The target was A-type ATP synthase subunit F.

Target sequence: MEFGVIGDEQFVMGFKLLGIKKSKQIANNQEFEDYLIDMFKDKDVGIIIIQPEYYKNLSSKTKLKVDTSLKPTVIVLGEKLSDILRDKIKHVIGVDLWGN

Starting minibinder sequence: MLSREERRELGRKIFRALRRKFLKSEDERARKIFDEAFEKVEERVDDSFFERLAEAVENPGGPSAQLLQEFLQLLREEMDPEDFALFLKVLSQ

The two are predicted to dock like this:
């Protein structure tokens, strides 16, 4: 079972650095939905990671499939993974390292 | 200004606080998986890791900015794909 990642260049690069092989860099919403549908057909992919910008523009049928799929499981991440981690750490320890 | 040793201690506090956050997950299996992964990462890293962790959190554009990506890579190495997916879901919430 493998990960799939679909998103813009910087998003995908972060996951490539983690060793994820099935990554698809896309340029627009039309490409995103097509690649997502194709990735749902890939039996080896059990987890798909996507950006919310592209998720919100999916057709209702595809969005429902994303929201209800158990395999593959779809995870929507709003920012670079390292930024999400930084934000979580800041909240956990109560330290305002972003305060200017 | 924090000394090098003070920064390392801050980094250890950050690491332990984050570990405790995942121990409060409602899923008992998830709690065990995450705790074990954090323990294994702690065993693999040296004191400079914790100094860099503190710097990366304080200074996102600084010399240690890549440490958080390295930390994620270390955690992934200690989890199979399904476990890491669960970690990502918990992290994103």
């Amino acid at each position: 079972m493998e990960f799939g990642v679909i998103g813009d260049e910087q998003f995908v690069m972060g996951f490539k650095l983690l060793g994820i092989k099935k990554s698809k860099q896309i340029a627009n919403n039309q490409e995103f939905e097509d690649y997502l549908i194709d990735m749902f057909k890939d039996k080896d992919v059990g987890i798909i990671i996507i950006q919310p910008e592209y998720y919100k523009n999916l057709s209702s049928k595809t969005k429902l499939k994303v929201d209800t799929s158990l395999k593959p499981t779809v995870i929507v991440l709003g920012e670079k993974l390292s930024d999400i981690l930084r934000d979580k750490i800041k909240h956990v320890i109560g330290v305002d390292l972003w305060g200017n | 200004m924090l000394s090098r040793e003070e920064r390392r201690e801050l980094g250890r506090k950050i690491f332990r606080a984050l570990r405790r956050k995942f121990l409060k997950s409602e899923d008992e299996r998830a709690r065990k998986i995450f705790d074990e992964a954090f323990e294994k990462v702690e065993e693999r890293v040296d004191d400079s890791f914790f100094e860099r962790l503190a710097e990366a959190v304080e200074n996102p554009g600084g010399p240690s900015a890549q440490l958080l990506q390295e930390f994620l890579q270390l955690l992934r190495e200690e989890m199979d794909p399904e476990d890491f997916a669960l970690f990502l879901k918990v992290l994103s919430q």

All structures and outcomes below were predicted by a model, and none was checked by experiment.

## Variant 1: A85V

Binder A85, in helix 5, rested against target F3 and I47. Swapping it for valine was predicted to be damaging, so the starting design remained the template. The variant could not be placed reliably on the target, perhaps because a branched side chain needed more room than alanine.

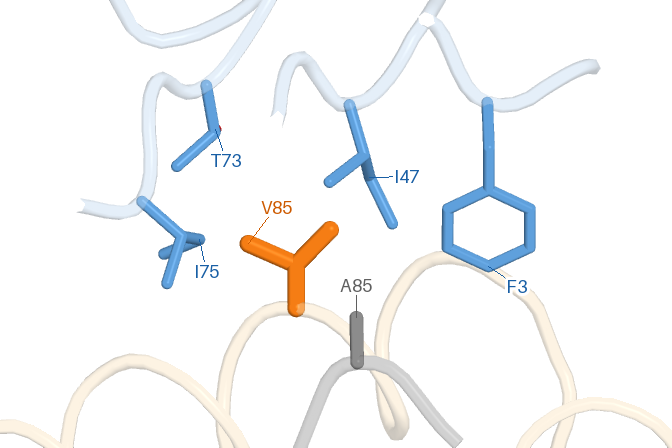
Binder swap A85V, with the old side chain in gray, the new one in orange, and target F3, I47, T73 and I75 in blue. Throughout, dashed lines are the polar contacts of just the one model drawn; the discussion ignores those that don't recur across predictions.

## Variant 2: E82L and V90W

In binder helix 5, E82 touched target M1, while V90 only grazed target K88. Together, these swaps were predicted to be severely damaging. No dependable complex emerged, leaving it unclear which was responsible.

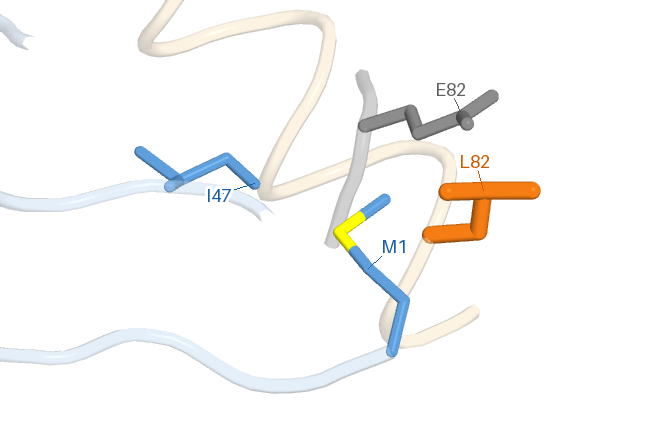
E82L, overlaid on the template's pose, with target M1 and I47.

## Variant 3: A17L and L18M

In binder helix 1, A17 brushed target V92 and I93, and binder L18 lay against target I89. The prediction for this pair was damaging. The binding arrangement became uncertain; either swap could have disturbed the fit against this hydrophobic stretch of target helix.

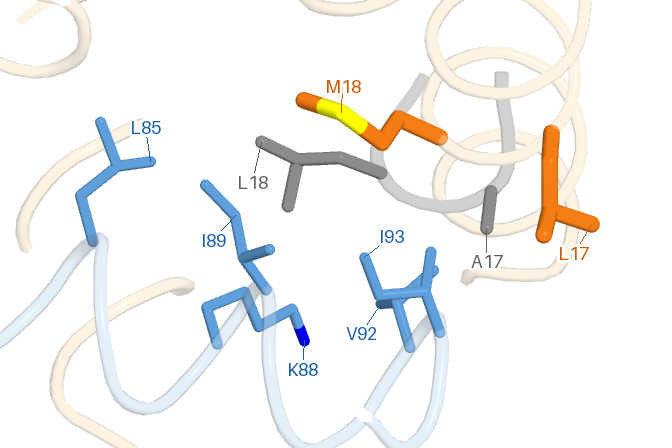
Binder swaps A17L and L18M with target L85, K88, I89, V92 and I93.

## Variant 4: A17F

Binder A17, at the edge of target V92 and I93, was changed alone to phenylalanine. This was predicted to be damaging. No trustworthy placement resulted. Taken with variant 3, this suggested that a light contact need not mean room for a bulky residue.

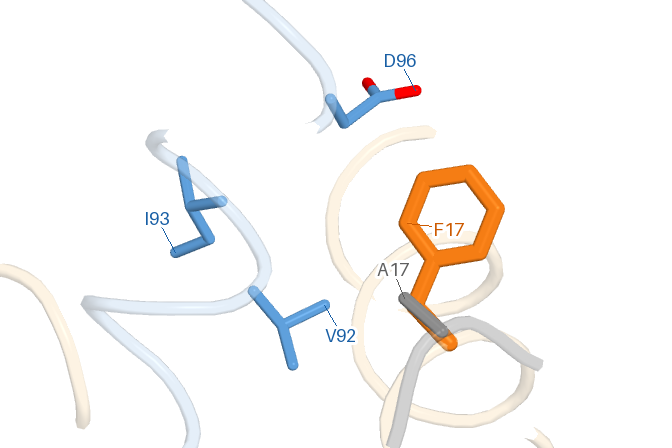
A17F beside target V92, I93 and D96.

## Variant 5: K21I and P60A

Binder K21, in helix 1, leaned on target V92, and binder loop residue P60 met target R86. The double swap came out as strongly damaging in the prediction. Its contacts could not be established. Losing proline's rigidity or lysine's polar tip might have mattered.

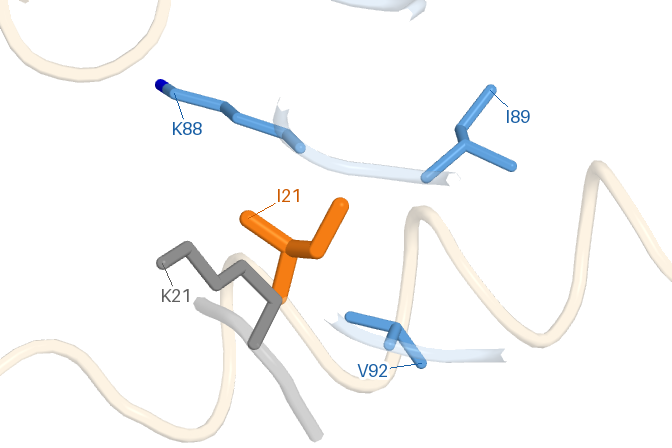
K21I with target K88, I89 and V92.

## Variant 6: E58Q

Binder E58, in helix 3, had no consistent contact with the target. Glutamine was predicted to be tolerated, with essentially no change, and the template was kept. Q58 also found no partner, suggesting that this charge mattered little.

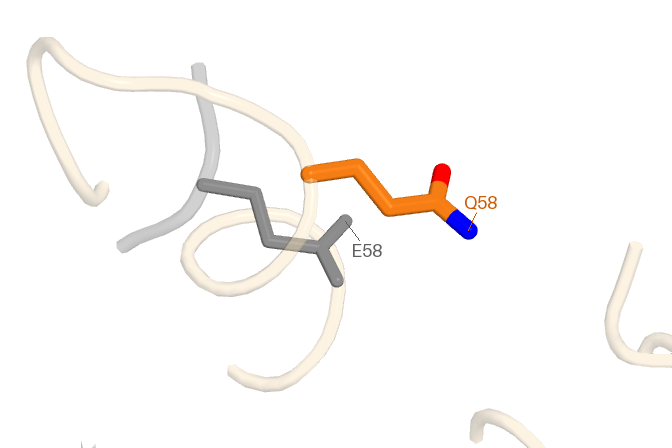
E58Q, with the old binder overlaid on the new pose and no target residue near enough to draw.

## Variant 7: F84K

The ring of binder F84, in helix 5, sat against target F3 and L18. Lysine here was predicted to be severely damaging. The model found no convincing complex, plausibly because a charge had replaced an aromatic ring on a hydrophobic patch.

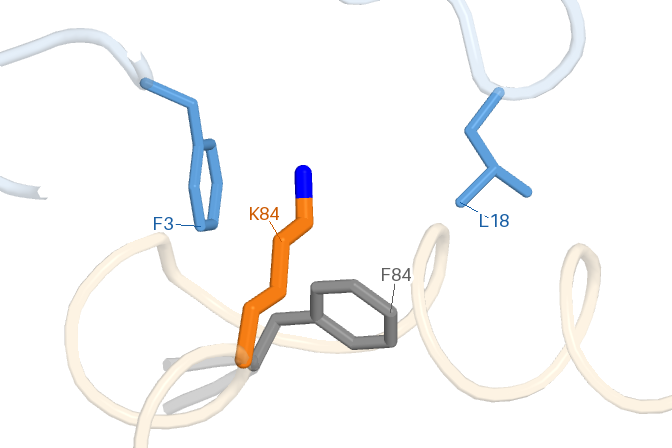
F84K, overlaid on the template's pose, with target F3 and L18.

## Variant 8: P60F and R76K

Binder P60 touched target R86, while R76, in binder helix 4, lay against target L18 and hydrogen-bonded to its backbone. The pair was predicted to be highly damaging. Placement was unreliable. An altered loop or the loss of arginine's broad hydrogen-bonding group could have been responsible.

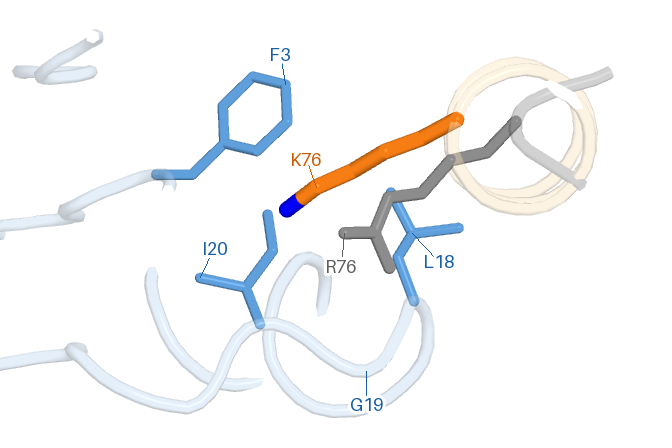
R76K, overlaid on the template's pose, with target F3, L18, G19 and I20.

## Variant 9: E58R and L72H

Binder E58 lacked a regular partner, whereas L72, in binder helix 4, nestled among target L81, S82 and L85. A strongly damaging effect was predicted. No clear binding mode remained. Polar histidine among leucines seemed the likelier cause, although the charge reversal was not tested separately.

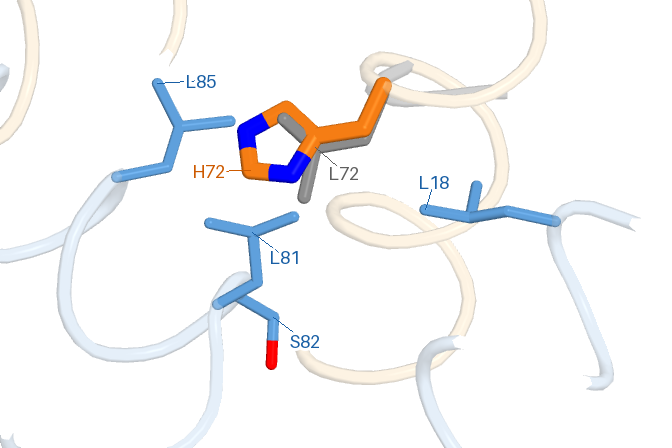
L72H, overlaid on the template's pose, with target L18, L81, S82 and L85.

## Variant 10: I14V and F84L

Binder I14, in helix 1, contacted target I89 and I93, and binder F84 contacted target F3 and L18. Shrinking both was predicted to be severely damaging. The new contacts were uncertain, but the smaller hydrophobic side chains may have left gaps at either patch.

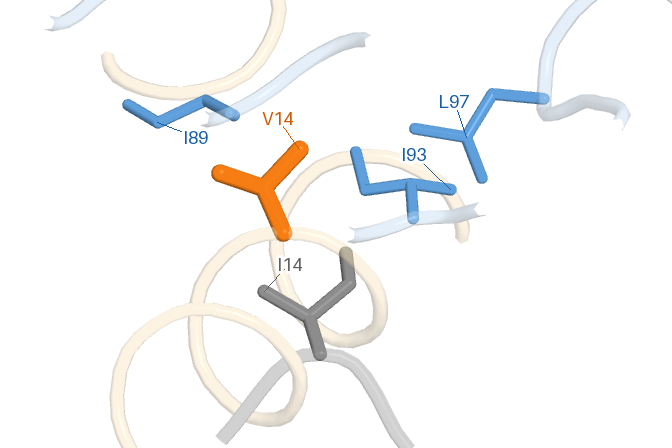
I14V with target I89, I93 and L97.

## Variant 11: R20N and A65E

Binder R20, in helix 1, made no lasting target contact, and A65, in binder helix 4, just reached target R86. The combination was predicted to be highly advantageous and became the template.

Binder N20 remained unengaged, but E65 formed salt bridges with target K80 and R86 and a hydrogen bond to target S82, despite lying near the like charge of target D83. Elsewhere, binder L18 gained target K88 and binder K21 gained target H91. Binder I14 and V57 lost target I89, and binder A56 lost its backbone hydrogen bond to target R86. Charge pairing at E65 was a plausible explanation, though neither swap was isolated.

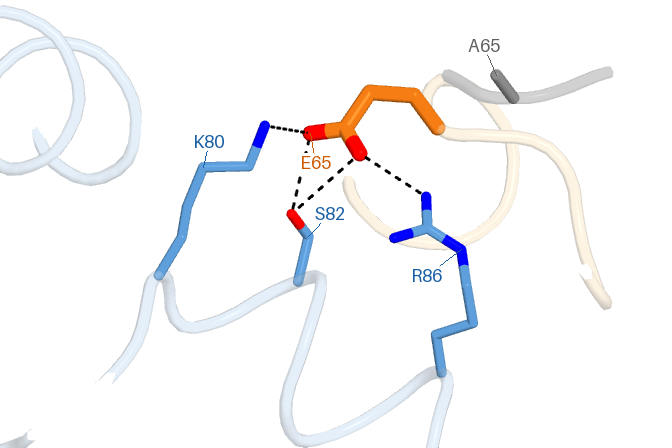
A65E with target K80, S82 and R86.

## Variant 12: L53M

In the new template, binder L53, in helix 3, touched target I89. The prediction was neutral: methionine was tolerated but not carried forward. M53 made no consistent target contact, so this interaction appeared dispensable.

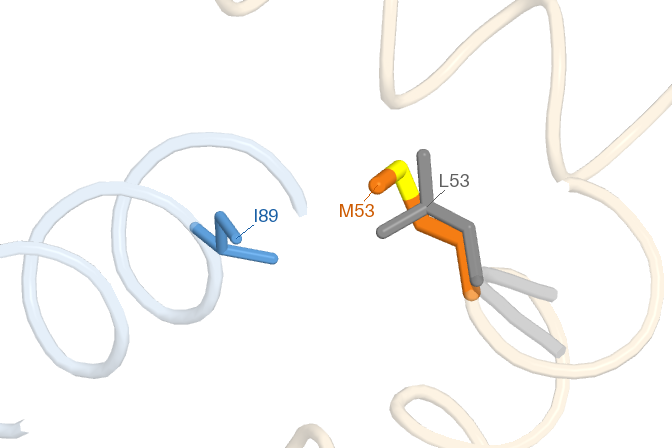
L53M beside target I89.

## Variant 13: K21Y

Binder K21 now lay against target H91, hydrogen-bonded to it, and formed a salt bridge with target D96. Tyrosine was predicted to be advantageous and joined the template.

Y21 rested on target K88 and V92 and hydrogen-bonded to that lysine. Binder Q69 regained a hydrogen bond to the backbone of target G14, while binder L88 lost target I49. A broad ring with a polar hydroxyl probably suited this mixed nonpolar and charged surface.

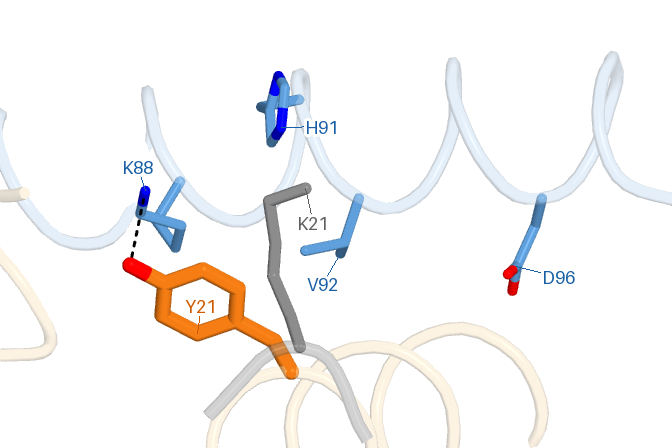
K21Y with target K88, H91, V92 and D96.

## Variant 14: A85Q

Binder A85 still faced target F3 and I47. Introducing glutamine was predicted to be severely damaging. As with valine, no reliable complex formed, strengthening the inference that this hydrophobic spot had room only for a small side chain.

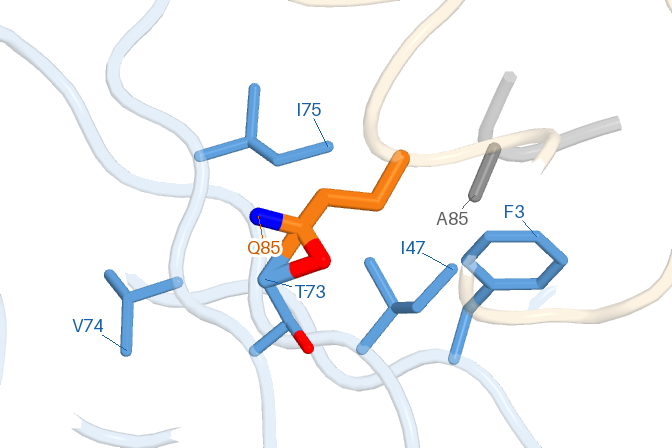
A85Q with target F3, I47, T73, V74 and I75.

## Variant 15: F15K

Binder F15, in helix 1, had no regular target partner. The swap to lysine was predicted to be highly damaging. K15 had no partner either, but binder Y21 lost its hydrogen bond and packing with target K88, which binder F22 now touched. The phenylalanine may have supported the binder's own fold and positioned helix 1.

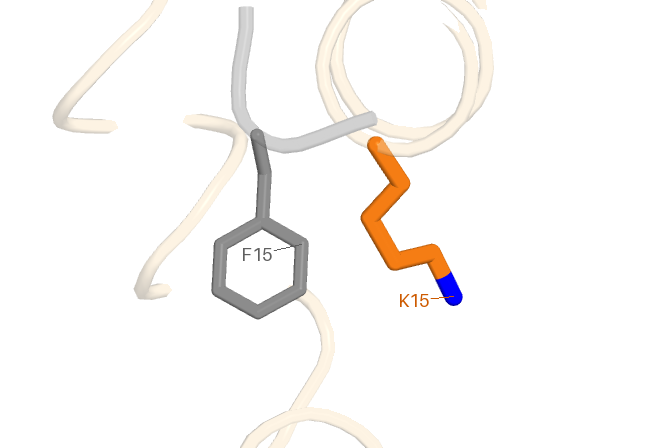
Binder swap F15K, with no target residue near enough to draw.

## Variant 16: E36K

Binder E36, in helix 2, made no sustained contact with the target. Reversing its charge was strongly damaging in the prediction. K36 likewise stayed unengaged, and the contacts did not explain the result.

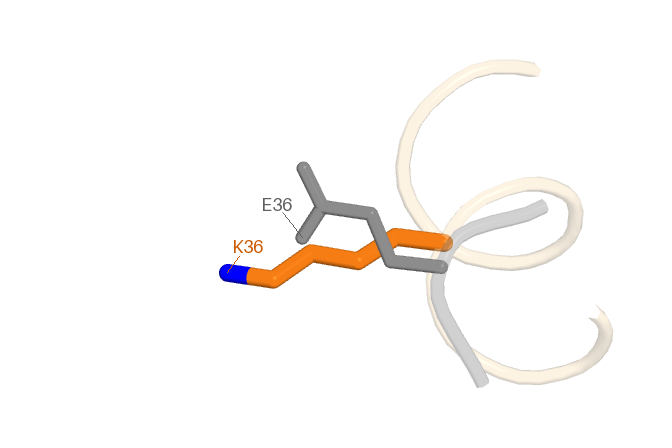
E36K, with no target residue within drawing range.

## Variant 17: K89E

Binder K89, in helix 5, lay along target I75. Glutamate was predicted to be severely damaging. E89 kept that contact, but binder Q69 lost its hydrogen bond to target G14, and binder F84 lost target L18. The charge reversal may have shifted how the binder sat.

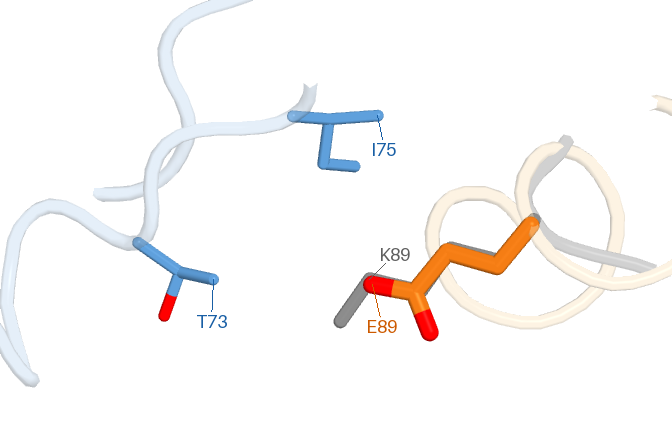
K89E with target T73 and I75.

## Variant 18: R76M and L91M

Binder R76 touched target L18, and L91, in binder helix 5, met target I84, L85 and K88. Methionine at both positions was predicted to be damaging.

M76 reached target F3, L18 and I20, while M91 contacted target L81, I84 and L85 and made a backbone hydrogen bond to target K88. However, binder Q69 lost target G14 and L17, and binder Q73 lost target L18. These losses along helix 4 may have outweighed the local gains.

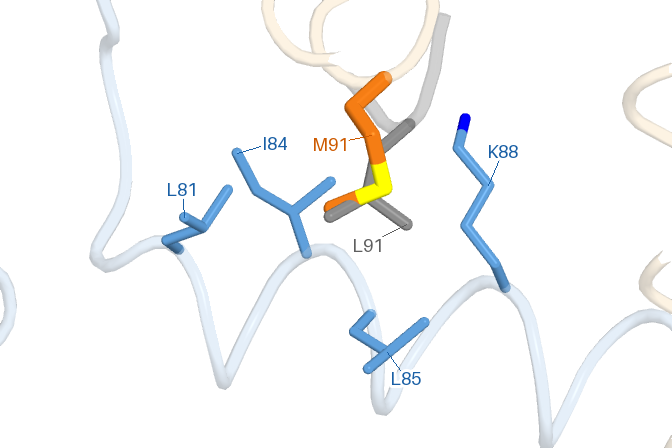
L91M with target L81, I84, L85 and K88.

## Variant 19: P63A and Q69L

In binder helix 4, P63 had no consistent target contact, while Q69 touched target G14 and L17 and hydrogen-bonded to the G14 backbone. An advantageous effect was predicted, and both swaps entered the template.

A63 stayed unengaged, whereas L69 settled among target G14, L18, L81 and S82. Binder L72 gained target L18, binder L88 gained target L77, and binder V57 lost target I93. Binder E65 traded its hydrogen bond to target S82 for packing and was no longer close to target D83. Filling a hydrophobic site may have repaid the lost hydrogen bonds, but removing proline could also have adjusted the helix.

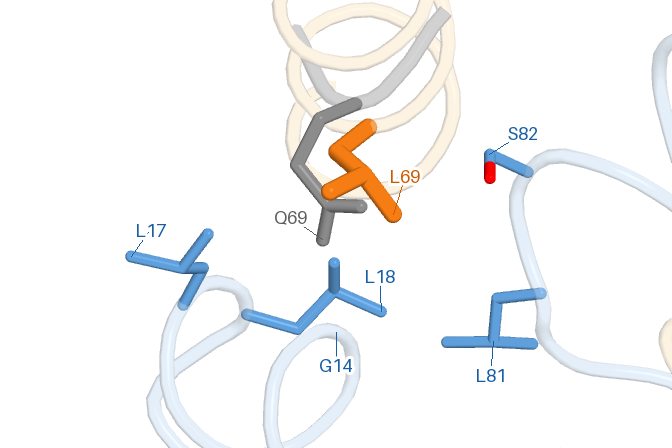
Q69L with target G14, L17, L18, L81 and S82.

## The resulting design

The best design carried R20N, K21Y, P63A, A65E and Q69L. It was predicted to be far better than the start, with a confidently modelled interface.

Final sequence: MLSREERRELGRKIFRALRNYFLKSEDERARKIFDEAFEKVEERVDDSFFERLAEAVENPGGASEQLLLEFLQLLREEMDPEDFALFLKVLSQ

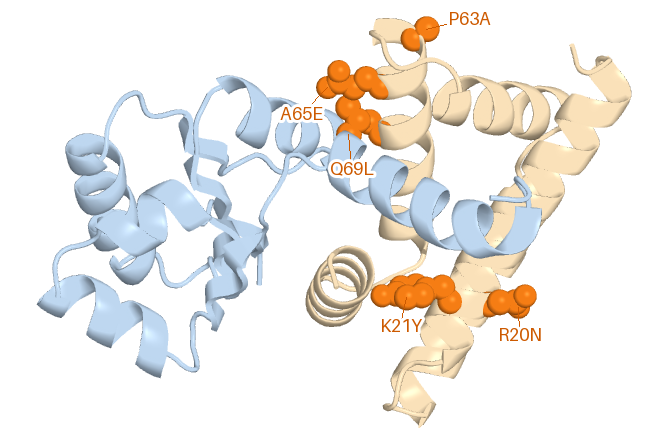
The final complex, with the target in pale blue, the binder in pale orange, and side chains that differ from the start as orange spheres.

## What the predictions favored

The predictions favored a closely fitted hydrophobic interface. Binder L68, L69, F71, L72 and L91 covered the target surface around L81 and L85, while binder I14, L18 and V57 gathered around target I89. Beside target F3, the preferred binder residues were aromatic F84 and small A85.

Among polar contacts, the favored design had tyrosine at binder position 21 against target K88 and V92, glutamate at 65 near target K80, and arginine at 76 reaching the backbone of target L18. Of the retained swaps, only K21Y was tested alone.

The predictions argued against enlarging binder A17 or A85 and against placing lysine at 84. Paired swaps suggested, less firmly, avoiding polarity at binder position 72 and smaller residues at 14 and 84. They also favored keeping binder F15, E36 and K89, even though the first two made no consistent contact with the target.